# Minibinder design review: an SMI1 / KNR4 family protein

The target is an SMI1 / KNR4 family protein from the Rhizobium/Agrobacterium group.

Target sequence: MNERLSSAIDYLREKPGFQEYPQFRWSTDDVREVEDVTGLRIPADLKEMFLESGGISLENQELYFRGRFPDGTDTVGEIQIMINDADQVIDFHRTLVVSEETPGRLDPKYIVFGTADGGNSFLMVDGTTDDGAIYFWPLAFDQIGEGDNAQGVAKVSDSLPEFIEGLRTIDEI

Starting binder sequence: FYRIYLHEFKEDGVPYLAIITARVDDDGERTVVNVQVLFSKGEEVAPTEENIERAKRVVRERR

Co-folded model of the target and the binder:
């Protein structure tokens, strides 16, 4: 794991509500399966975190992040699960992207790696690039395939280390 | 720890999304602890008994 990402995760371990589950650490087979199923590439920083850390959960939900929608409006999310296991990533893709009931609900370029707001919002990366920018999609903006959900996707950070470094308590946000 | 499962379904042509929270114990046993049923734009509706029983099946059947 690169030093910036490793340091960011170490800093996160000191925050309240941090839980790590080594049994959900991804294998190289998990990475391959996710990339095969989605047709996407997992950006390098996210892949390193999946392979070298377990599932990360912040059960107290005391850490927040800011994002910005395409129209310039700010939003705030409360992180819940930072790393889904590979099975959950595949299930989210099959439900939100491939769905027989609402095809194309979520832009197929996104890989959903985490959750926020008690499970009502998703943390995502663009799997068509390696820039590793972090995106946030609250379900309050889900048009169930009838609208343009892209307007409901906010950008949070330019990278995964920046995202982790930017997590704030309620007093700081 | 908690895991989130998603299950999409239709009733009378209307699509719904179930957000299912399960608690996973040290033995790996999963227990559904919450079910939210969402409609368009995150509008929440009360889950039926059928929605809850289906959520339990989803959690048992997925890896």
């Amino acid at each position: 794991m690169n030093e910036r990402l490793s340091s960011a995760i170490d800093y996160l371990r000191e925050k309240p509500g941090f839980q790590e589950y080594p049994q959900f650490r991804w294998s190289t087979d998990d990475v391959r399966e996710v990339e095969d199923v989605t047709g996407l590439r997992i950006p390098a920083d996210l892949k390193e975190m999946f392979l070298e850390s377990g599932g990360i959960s912040l059960e107290n939900q005391e850490l927040y992040f800011r994002g910005r929608f395409p129209d310039g409006t700010d939003t705030v999310g409360e992180i819940q699960i930072m790393i889904n296991d590979a099975d959950q990533v595949i299930d989210f893709h099959r439900t939100l992207v491939v769905s027989e009931e609402t095809p194309g609900r979520l832009d197929p370029k996104y890989i959903v790696f985490g959750t926020a707001d008690g499970g009502n919002s998703f943390l995502m990366v663009d799997g068509t690039t390696d820039d590793g920018a972090i995106y946030f999609w609250p379900l309050a903006f889900d048009q169930i395939g009838e609208g343009d959900n892209a307007q409901g996707v906010a950008k949070v950070s330019d990278s995964l280390p920046e995202f982790i470094e930017g997590l704030r308590t309620i007093d700081e946000i | 720890f908690y895991r989130i499962y998603l299950h999409e379904f239709k009733e009378d042509g209307v699509p719904y999304l179930a957000i299912i929270t399960a608690r996973v114990d040290d033995d790996g046993e999963r227990t559904v602890v919450n079910v939210q049923v969402l409609f368009s734009k995150g509008e929440e509706v009360a889950p039926t008994e059928e929605n809850i029983e289906r959520a339990k099946r989803v959690v048992r059947e997925r890896r």

All structures and effects on binding described here are computed predictions rather than measurements.

## The binder's strands

For the Glu8Lys mutant, the predicted verdict is a weaker binder than the starting design. In the binder's first strand, Glu8 forms a salt bridge with the target's Arg105 and hydrogen bonds with Ser99 and Thr102. Lysine gives these up and reaches the backbone of target Thr95 instead. Placing a positive charge near Arg105 probably adds to the cost. The starting design remains the current lead.

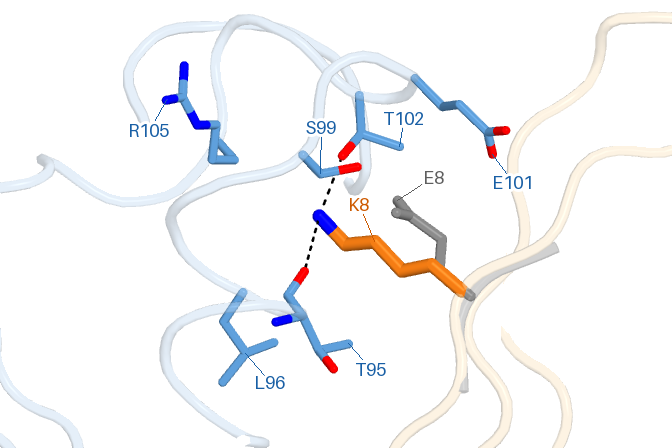
Glu8Lys near target Ser99, Thr102 and Arg105, with the old side chain gray, the new one orange and target residues blue. Only one of the repeated predictions is pictured each time, with dashes for its possible hydrogen bonds; the description keeps to bonds found in a majority of the models.

With Leu17Gln and Lys41Tyr together, the predicted interaction is weakened. Gln17, in the second strand, hydrogen bonds to target Arg105, which leucine only grazes. Tyr41, in a loop, rests against target Gln143 but lacks the backbone hydrogen bond that Lys41 makes with Asp142. Either substitution could be responsible, and neither is kept.

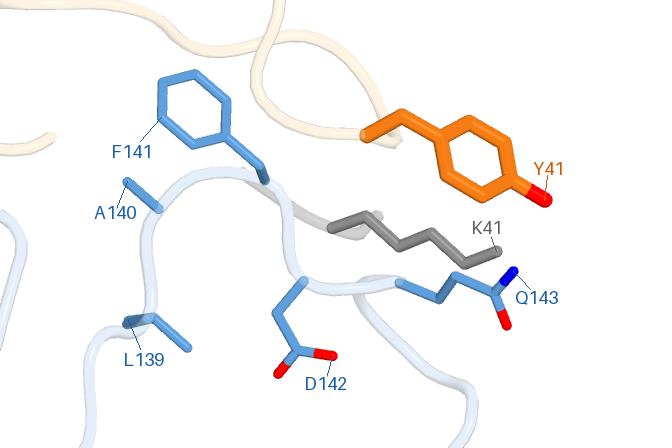
Lys41Tyr beside the target's Leu139 to Gln143 segment.

Leu6Glu is evaluated next, and the computed call is strongly unfavorable. Leu6, in the first strand, nestles among the target's Phe92, Thr95, Leu96 and Phe122. Glutamate still touches all but Thr95, yet it brings a charge into a largely hydrophobic patch, where shedding water is likely to be costly. Leucine stays.

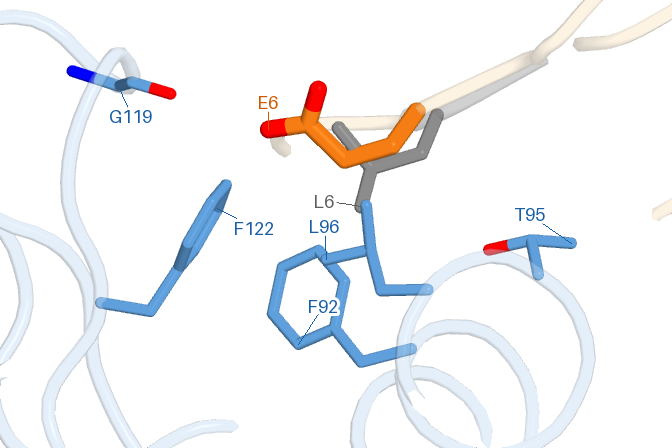
Leu6Glu among target Phe92, Thr95, Leu96 and Phe122.

## The two ends of the binder and its loops

For the mutant combining Leu38Val and Arg62Lys, the interface is predicted to bind better. Near the binder's C-terminus, Arg62 merely lies against target Asp91, whereas lysine also forms a salt bridge with it. In the third strand, the shorter Val38 largely withdraws from target Leu139. The new charge pair is a plausible explanation, but neither substitution is tested alone. Both are carried into the current lead.

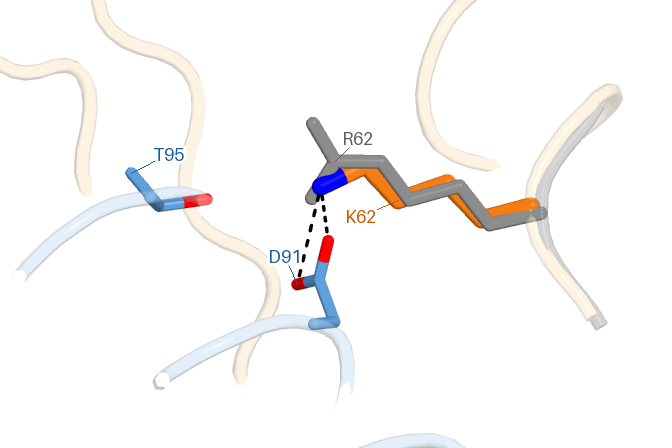
Arg62Lys beside target Asp91 and Thr95.

Arg3Val is worth a look, because it sharply impairs predicted binding. Arg3, in the first strand, forms a salt bridge with target Asp85 and a hydrogen bond with Gln88. Valine can only rest against Gln88. The binder's Arg30 takes over the pairing with Asp85, apparently without making up the loss, and Arg3 is retained.

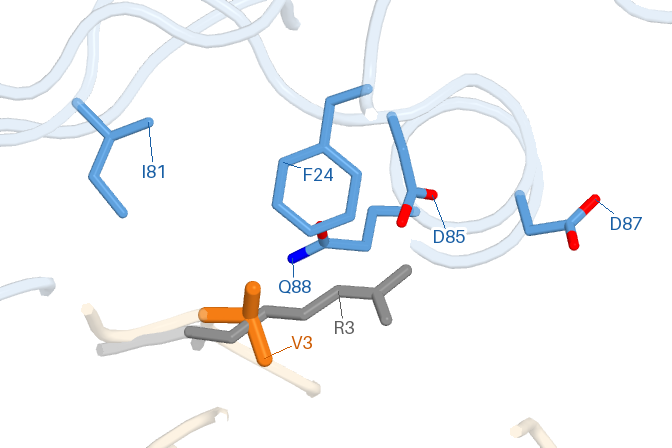
Arg3Val near target Asp85, Asp87 and Gln88.

For Gly42Glu with Arg63Lys, the computed verdict is an impaired binder. Gly42, in the fourth strand, loses its backbone hydrogen bond to target Leu139, and neighboring Lys41 loses its own to Asp142. At the C-terminus, Arg63 bridges the target's Glu33 and Asp87, while lysine finds no lasting partner despite having the same charge. The blame cannot be divided, and both substitutions are dropped.

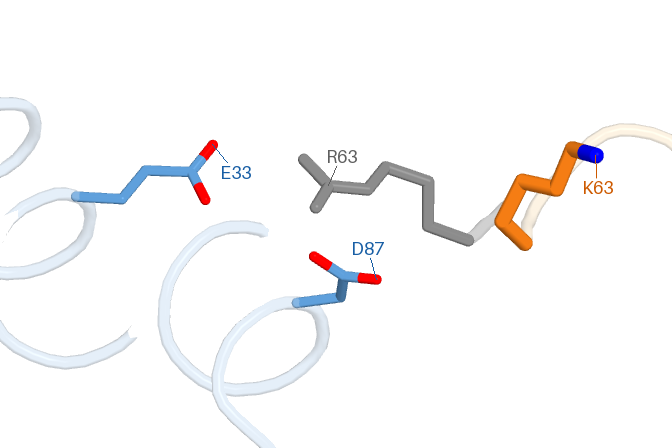
Arg63Lys near target Glu33 and Asp87.

In the Lys10Val mutant, the predicted interaction is about preserved. Valine at this first-strand position still leans on target Glu101 but cannot form lysine's salt bridge with it. That charge pair seems to contribute little, perhaps because water competes for it. The current lead keeps Lys10.

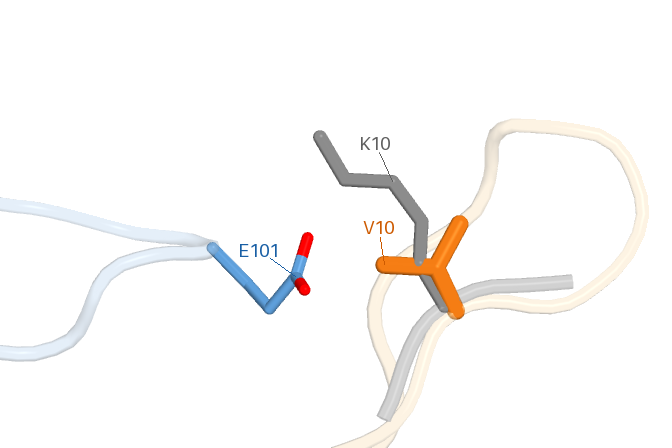
Lys10Val beside target Glu101.

With Gly42Lys, the interface is expected to bind worse. The backbone hydrogen bond to target Leu139 disappears, and lysine only brushes the target loop around Asp142 to Ile144. The binder also settles in a different position, in which its Leu6 loses touch with target Phe122. This suggests that the local backbone pairing accommodates a side chain poorly, and glycine stays.

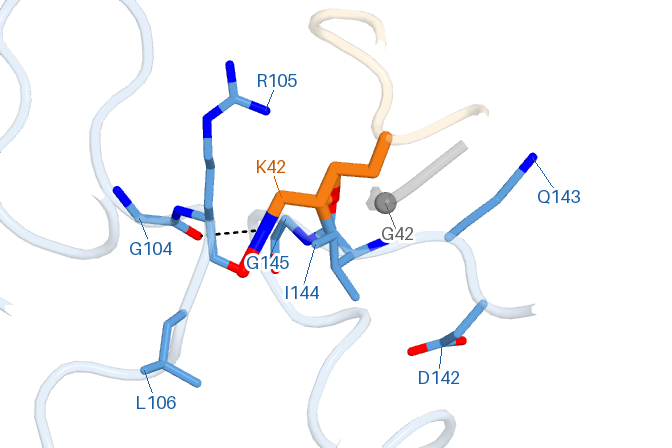
Gly42Lys near target Asp142, Gln143 and Ile144, with the old binder laid onto the new pose.

For Phe1Met, the predicted call is favorable. At the start of the first strand, methionine lies against the target's Tyr21 and Phe24, just as phenylalanine does. Nearby, binder Arg3 gains contact with Phe24 while losing its hydrogen bond to Gln88, and binder Ile4 reaches target Thr115. A flexible side chain may let the strand settle better, though the contacts at position 1 do not explain the gain. Met1 joins the current lead.

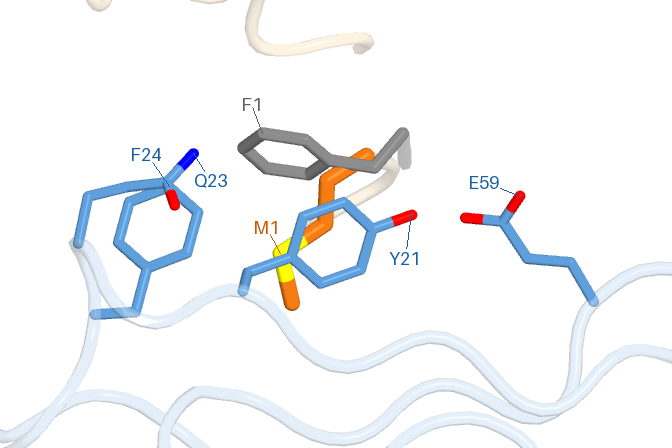
Phe1Met beside target Tyr21 and Phe24.

Gly42Asn deserves attention because it weakens predicted binding. Asparagine hydrogen bonds to the backbone of target Leu139 and touches Ala140. However, glycine's backbone-to-backbone bond is gone, as is the one between binder Lys41 and target Asp142. The added contacts seem a poor exchange for that pairing, so Gly42 remains.

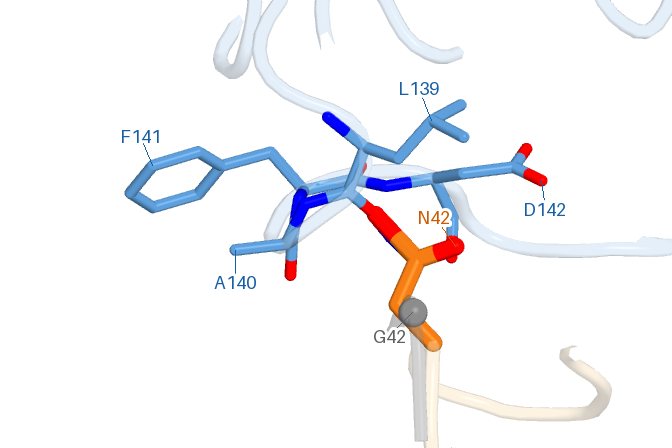
Gly42Asn beside target Leu139, Ala140 and Asp142.

## Around the target's Arg105, Asp91 and Phe92

For Leu17Trp with Gly42Leu, the predicted verdict is a severely impaired binder. In the current lead, Leu17 rests against target Arg105 and Gly42 pairs with the backbone of Leu139. The mutant cannot be placed reliably on the target, so its contacts cannot be interpreted. Added bulk at either position may be the cause, and neither substitution is kept.

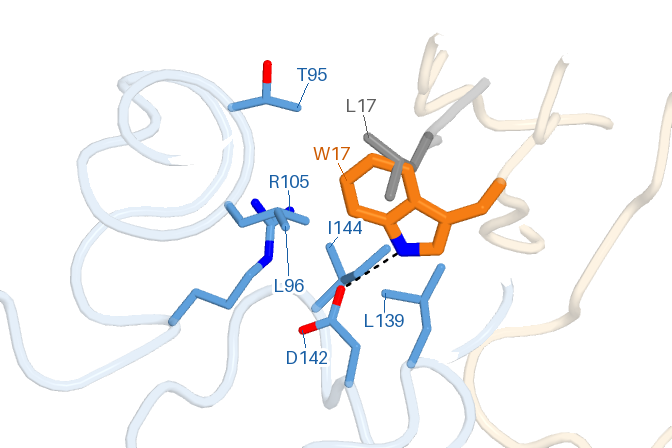
Leu17Trp with target Thr95, Arg105, Leu139 and Ile144.

In the Lys62Asp mutant, the computed interaction is greatly weakened. The salt bridge with target Asp91 is lost, and aspartate makes no persistent contact in its place. Binder Arg63 also loses its salt bridge with target Glu33. Repulsion between like charges probably pushes the tail away from this acidic surface. Lys62 is retained.

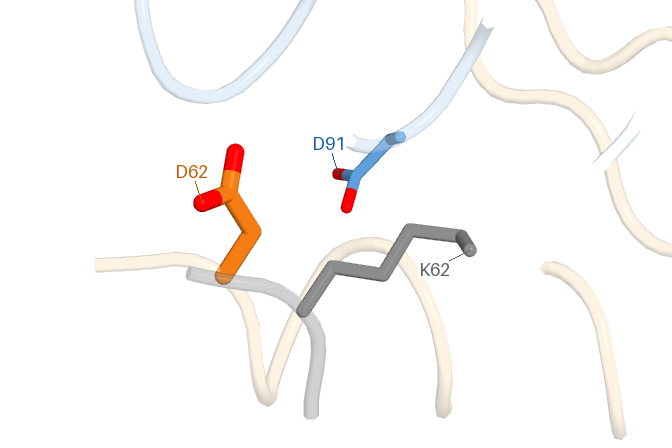
Lys62Asp near target Asp91.

With Ile4Asn, the interface is predicted to bind about the same. Ile4, in the first strand, fits among the target's Gln80, Phe92, Thr115 and Gly119. Asparagine trades that packing for a hydrogen bond to Gln80 and contact with Ile81, while the backbone bond to Gln88 survives. New links from binder Leu6's backbone to target Asp91, and from binder Arg23 to target Glu59, may help compensate. The current lead keeps isoleucine.

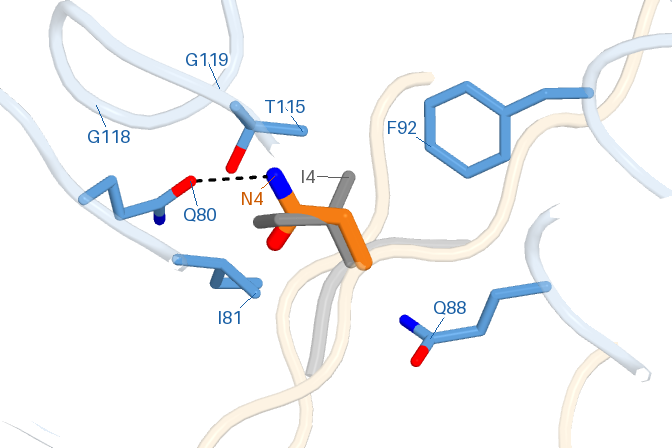
Ile4Asn among target Gln80, Ile81, Gln88 and Phe92.

## The second strand and the target's loops

For Leu17Tyr, the computed call is strongly unfavorable. Tyrosine keeps leucine's contact with target Arg105, adds a hydrogen bond to it and reaches Leu139. Yet binder Lys41 and Gly42 both lose their backbone bonds to the target. The larger ring may hold that part of the binder away from the target loop, and it is not adopted.

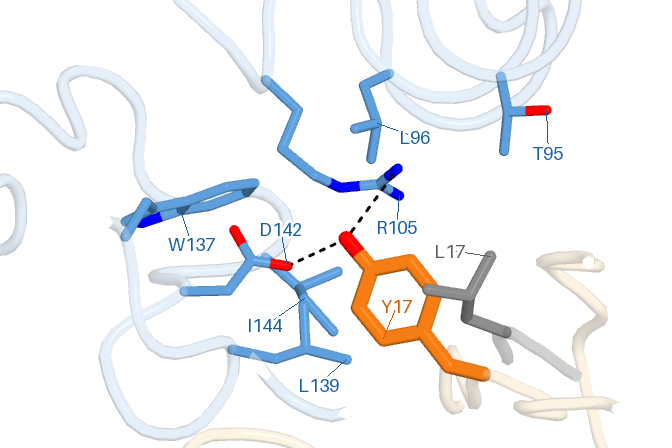
Leu17Tyr near target Arg105, Trp137 and Leu139.

Leu17Ala merits a look, because it greatly reduces predicted binding. Alanine falls short of target Arg105 and only skims Ile144. Binder Gly42 again loses its bond to target Leu139, and binder Pro15 comes away from target Thr102. Since both larger and smaller residues fare badly, leucine appears to be a well-sized spacer that supports the surrounding contacts. It stays.

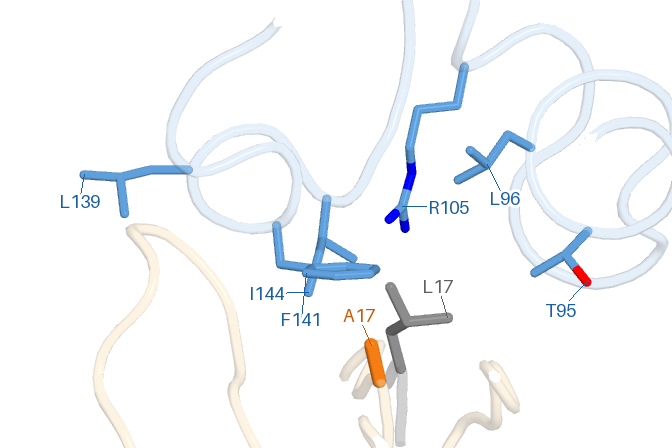
Leu17Ala near target Arg105, Leu139 and Ile144.

For Pro15Val, the predicted verdict is an improved binder. Valine keeps proline's contacts with the target's Thr102 and Ile144 and adds one with Glu101. It also suits a strand better than proline, which lacks a backbone NH, so both packing and strand geometry may contribute. Val15 is carried into the current lead.

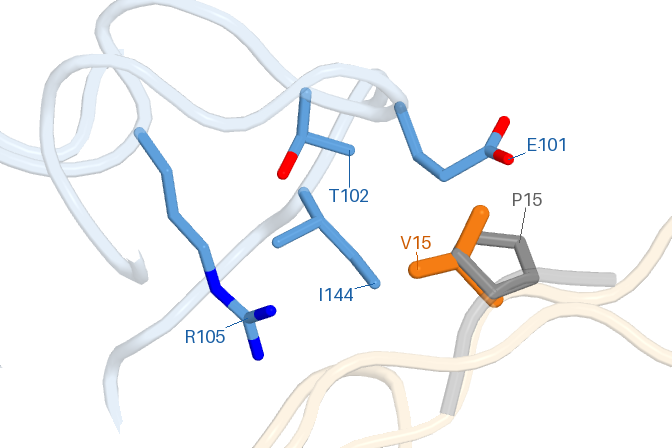
Pro15Val among target Glu101, Thr102 and Ile144.

## The edges of the binder's sheet

In the Arg3Ile mutant, the modelled interaction is weakened. Isoleucine maintains contact with the target's Phe24 and Gln88 but cannot pair with Asp85, which again turns to binder Arg30. Binder Arg63 also loses its salt bridge with target Glu33. As with valine, hydrophobic contact seems unable to replace the charge pair, and arginine stays.

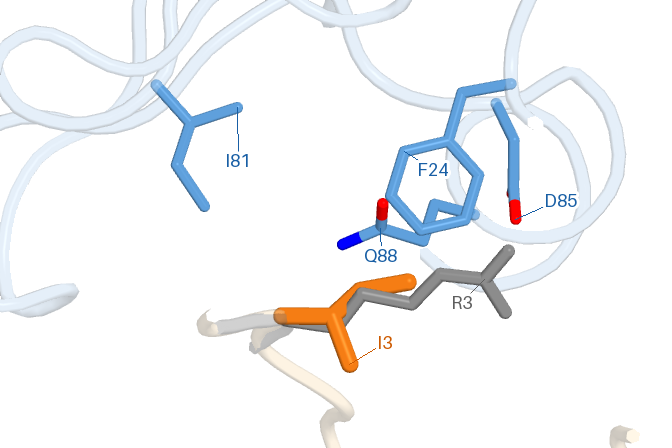
Arg3Ile near target Phe24, Asp85 and Gln88.

Ser40Glu is evaluated for its effect on binding, and the predicted call is neutral. Serine, in the third strand, is only loosely in touch with the target's Asp142 to Ile144 segment. Glutamate lies against Ile144 without gaining a polar partner, which suggests a peripheral, tolerant position. The current lead is unchanged.

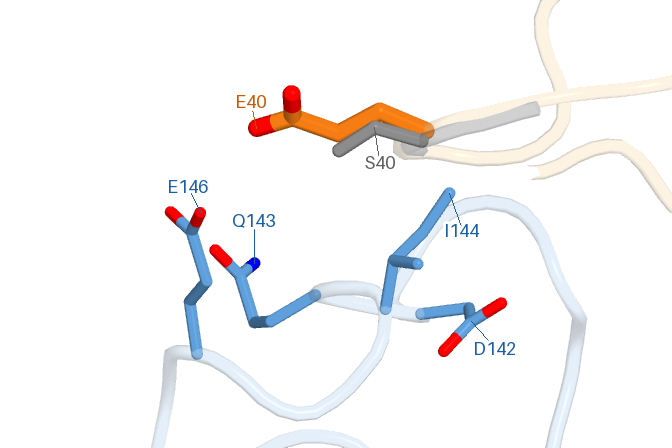
Ser40Glu near target Asp142, Gln143, Ile144 and Glu146.

With Ile4Asn and Gly42Asn combined, the interface is predicted to bind far worse. Asn4 hydrogen bonds to target Gln80 but gives up isoleucine's packing, while Asn42 touches target Leu139 and Ala140 without glycine's backbone bond. Binder Val15 and Ile19 also lose contact with target Ile144 and Gly119, respectively. Singly, on earlier leads, Ile4Asn is neutral and Gly42Asn less damaging than this pair, so loosening both sites may compound the cost. Neither is kept.

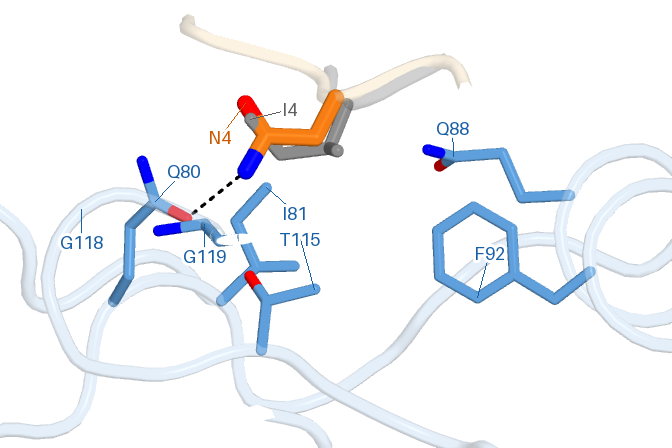
Ile4Asn among target Gln80, Gln88, Phe92 and Gly119.

## What this target wants from a binder

The best design carries Phe1Met, Pro15Val, Leu38Val and Arg62Lys. It is predicted to bind far better than the starting design, with a confidently modelled interface.

Final binder sequence: MYRIYLHEFKEDGVVYLAIITARVDDDGERTVVNVQVVFSKGEEVAPTEENIERAKRVVREKR

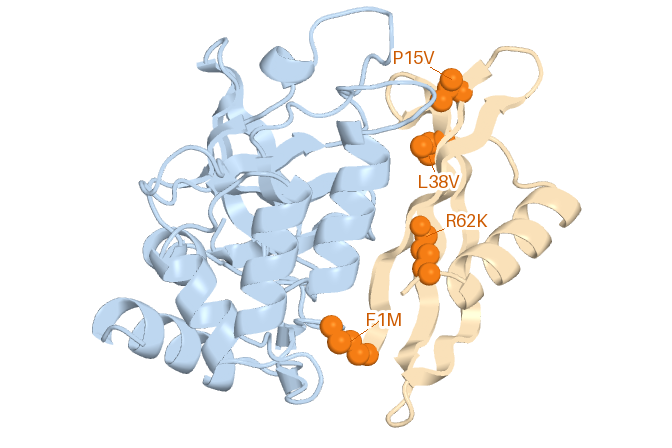
The whole final complex, with the target pale blue, the binder pale orange and side chains that differ from the start as orange spheres.

The predictions favor a first strand that matches each patch it crosses: methionine at position 1 against target Tyr21 and Phe24, arginine at 3 for Asp85, leucine at 6 in the hydrophobic patch around Phe92, and glutamate at 8 for Ser99, Thr102 and Arg105. Position 4 accepts asparagine alone, but isoleucine looks safer alongside other changes. Positions 10 and 40 tolerate the substitutions tried.

Facing the target's loops, the predictions favor valine at binder position 15, leucine at 17 and glycine at 42, with the backbone bonds to target Leu139 and Asp142 intact. At the tail, they favor a positive charge at 62 for target Asp91. Arg63, which reaches target Glu33 and Asp87, is worth keeping, though it is never changed alone.

The changes to avoid, on these predictions, are charge reversals at binder positions 8 and 62, an acidic residue at 6, loss of the charge at 3, a much larger or smaller residue at 17, and a side chain at 42. An added contact is a poor bargain when it costs the backbone pairing nearby.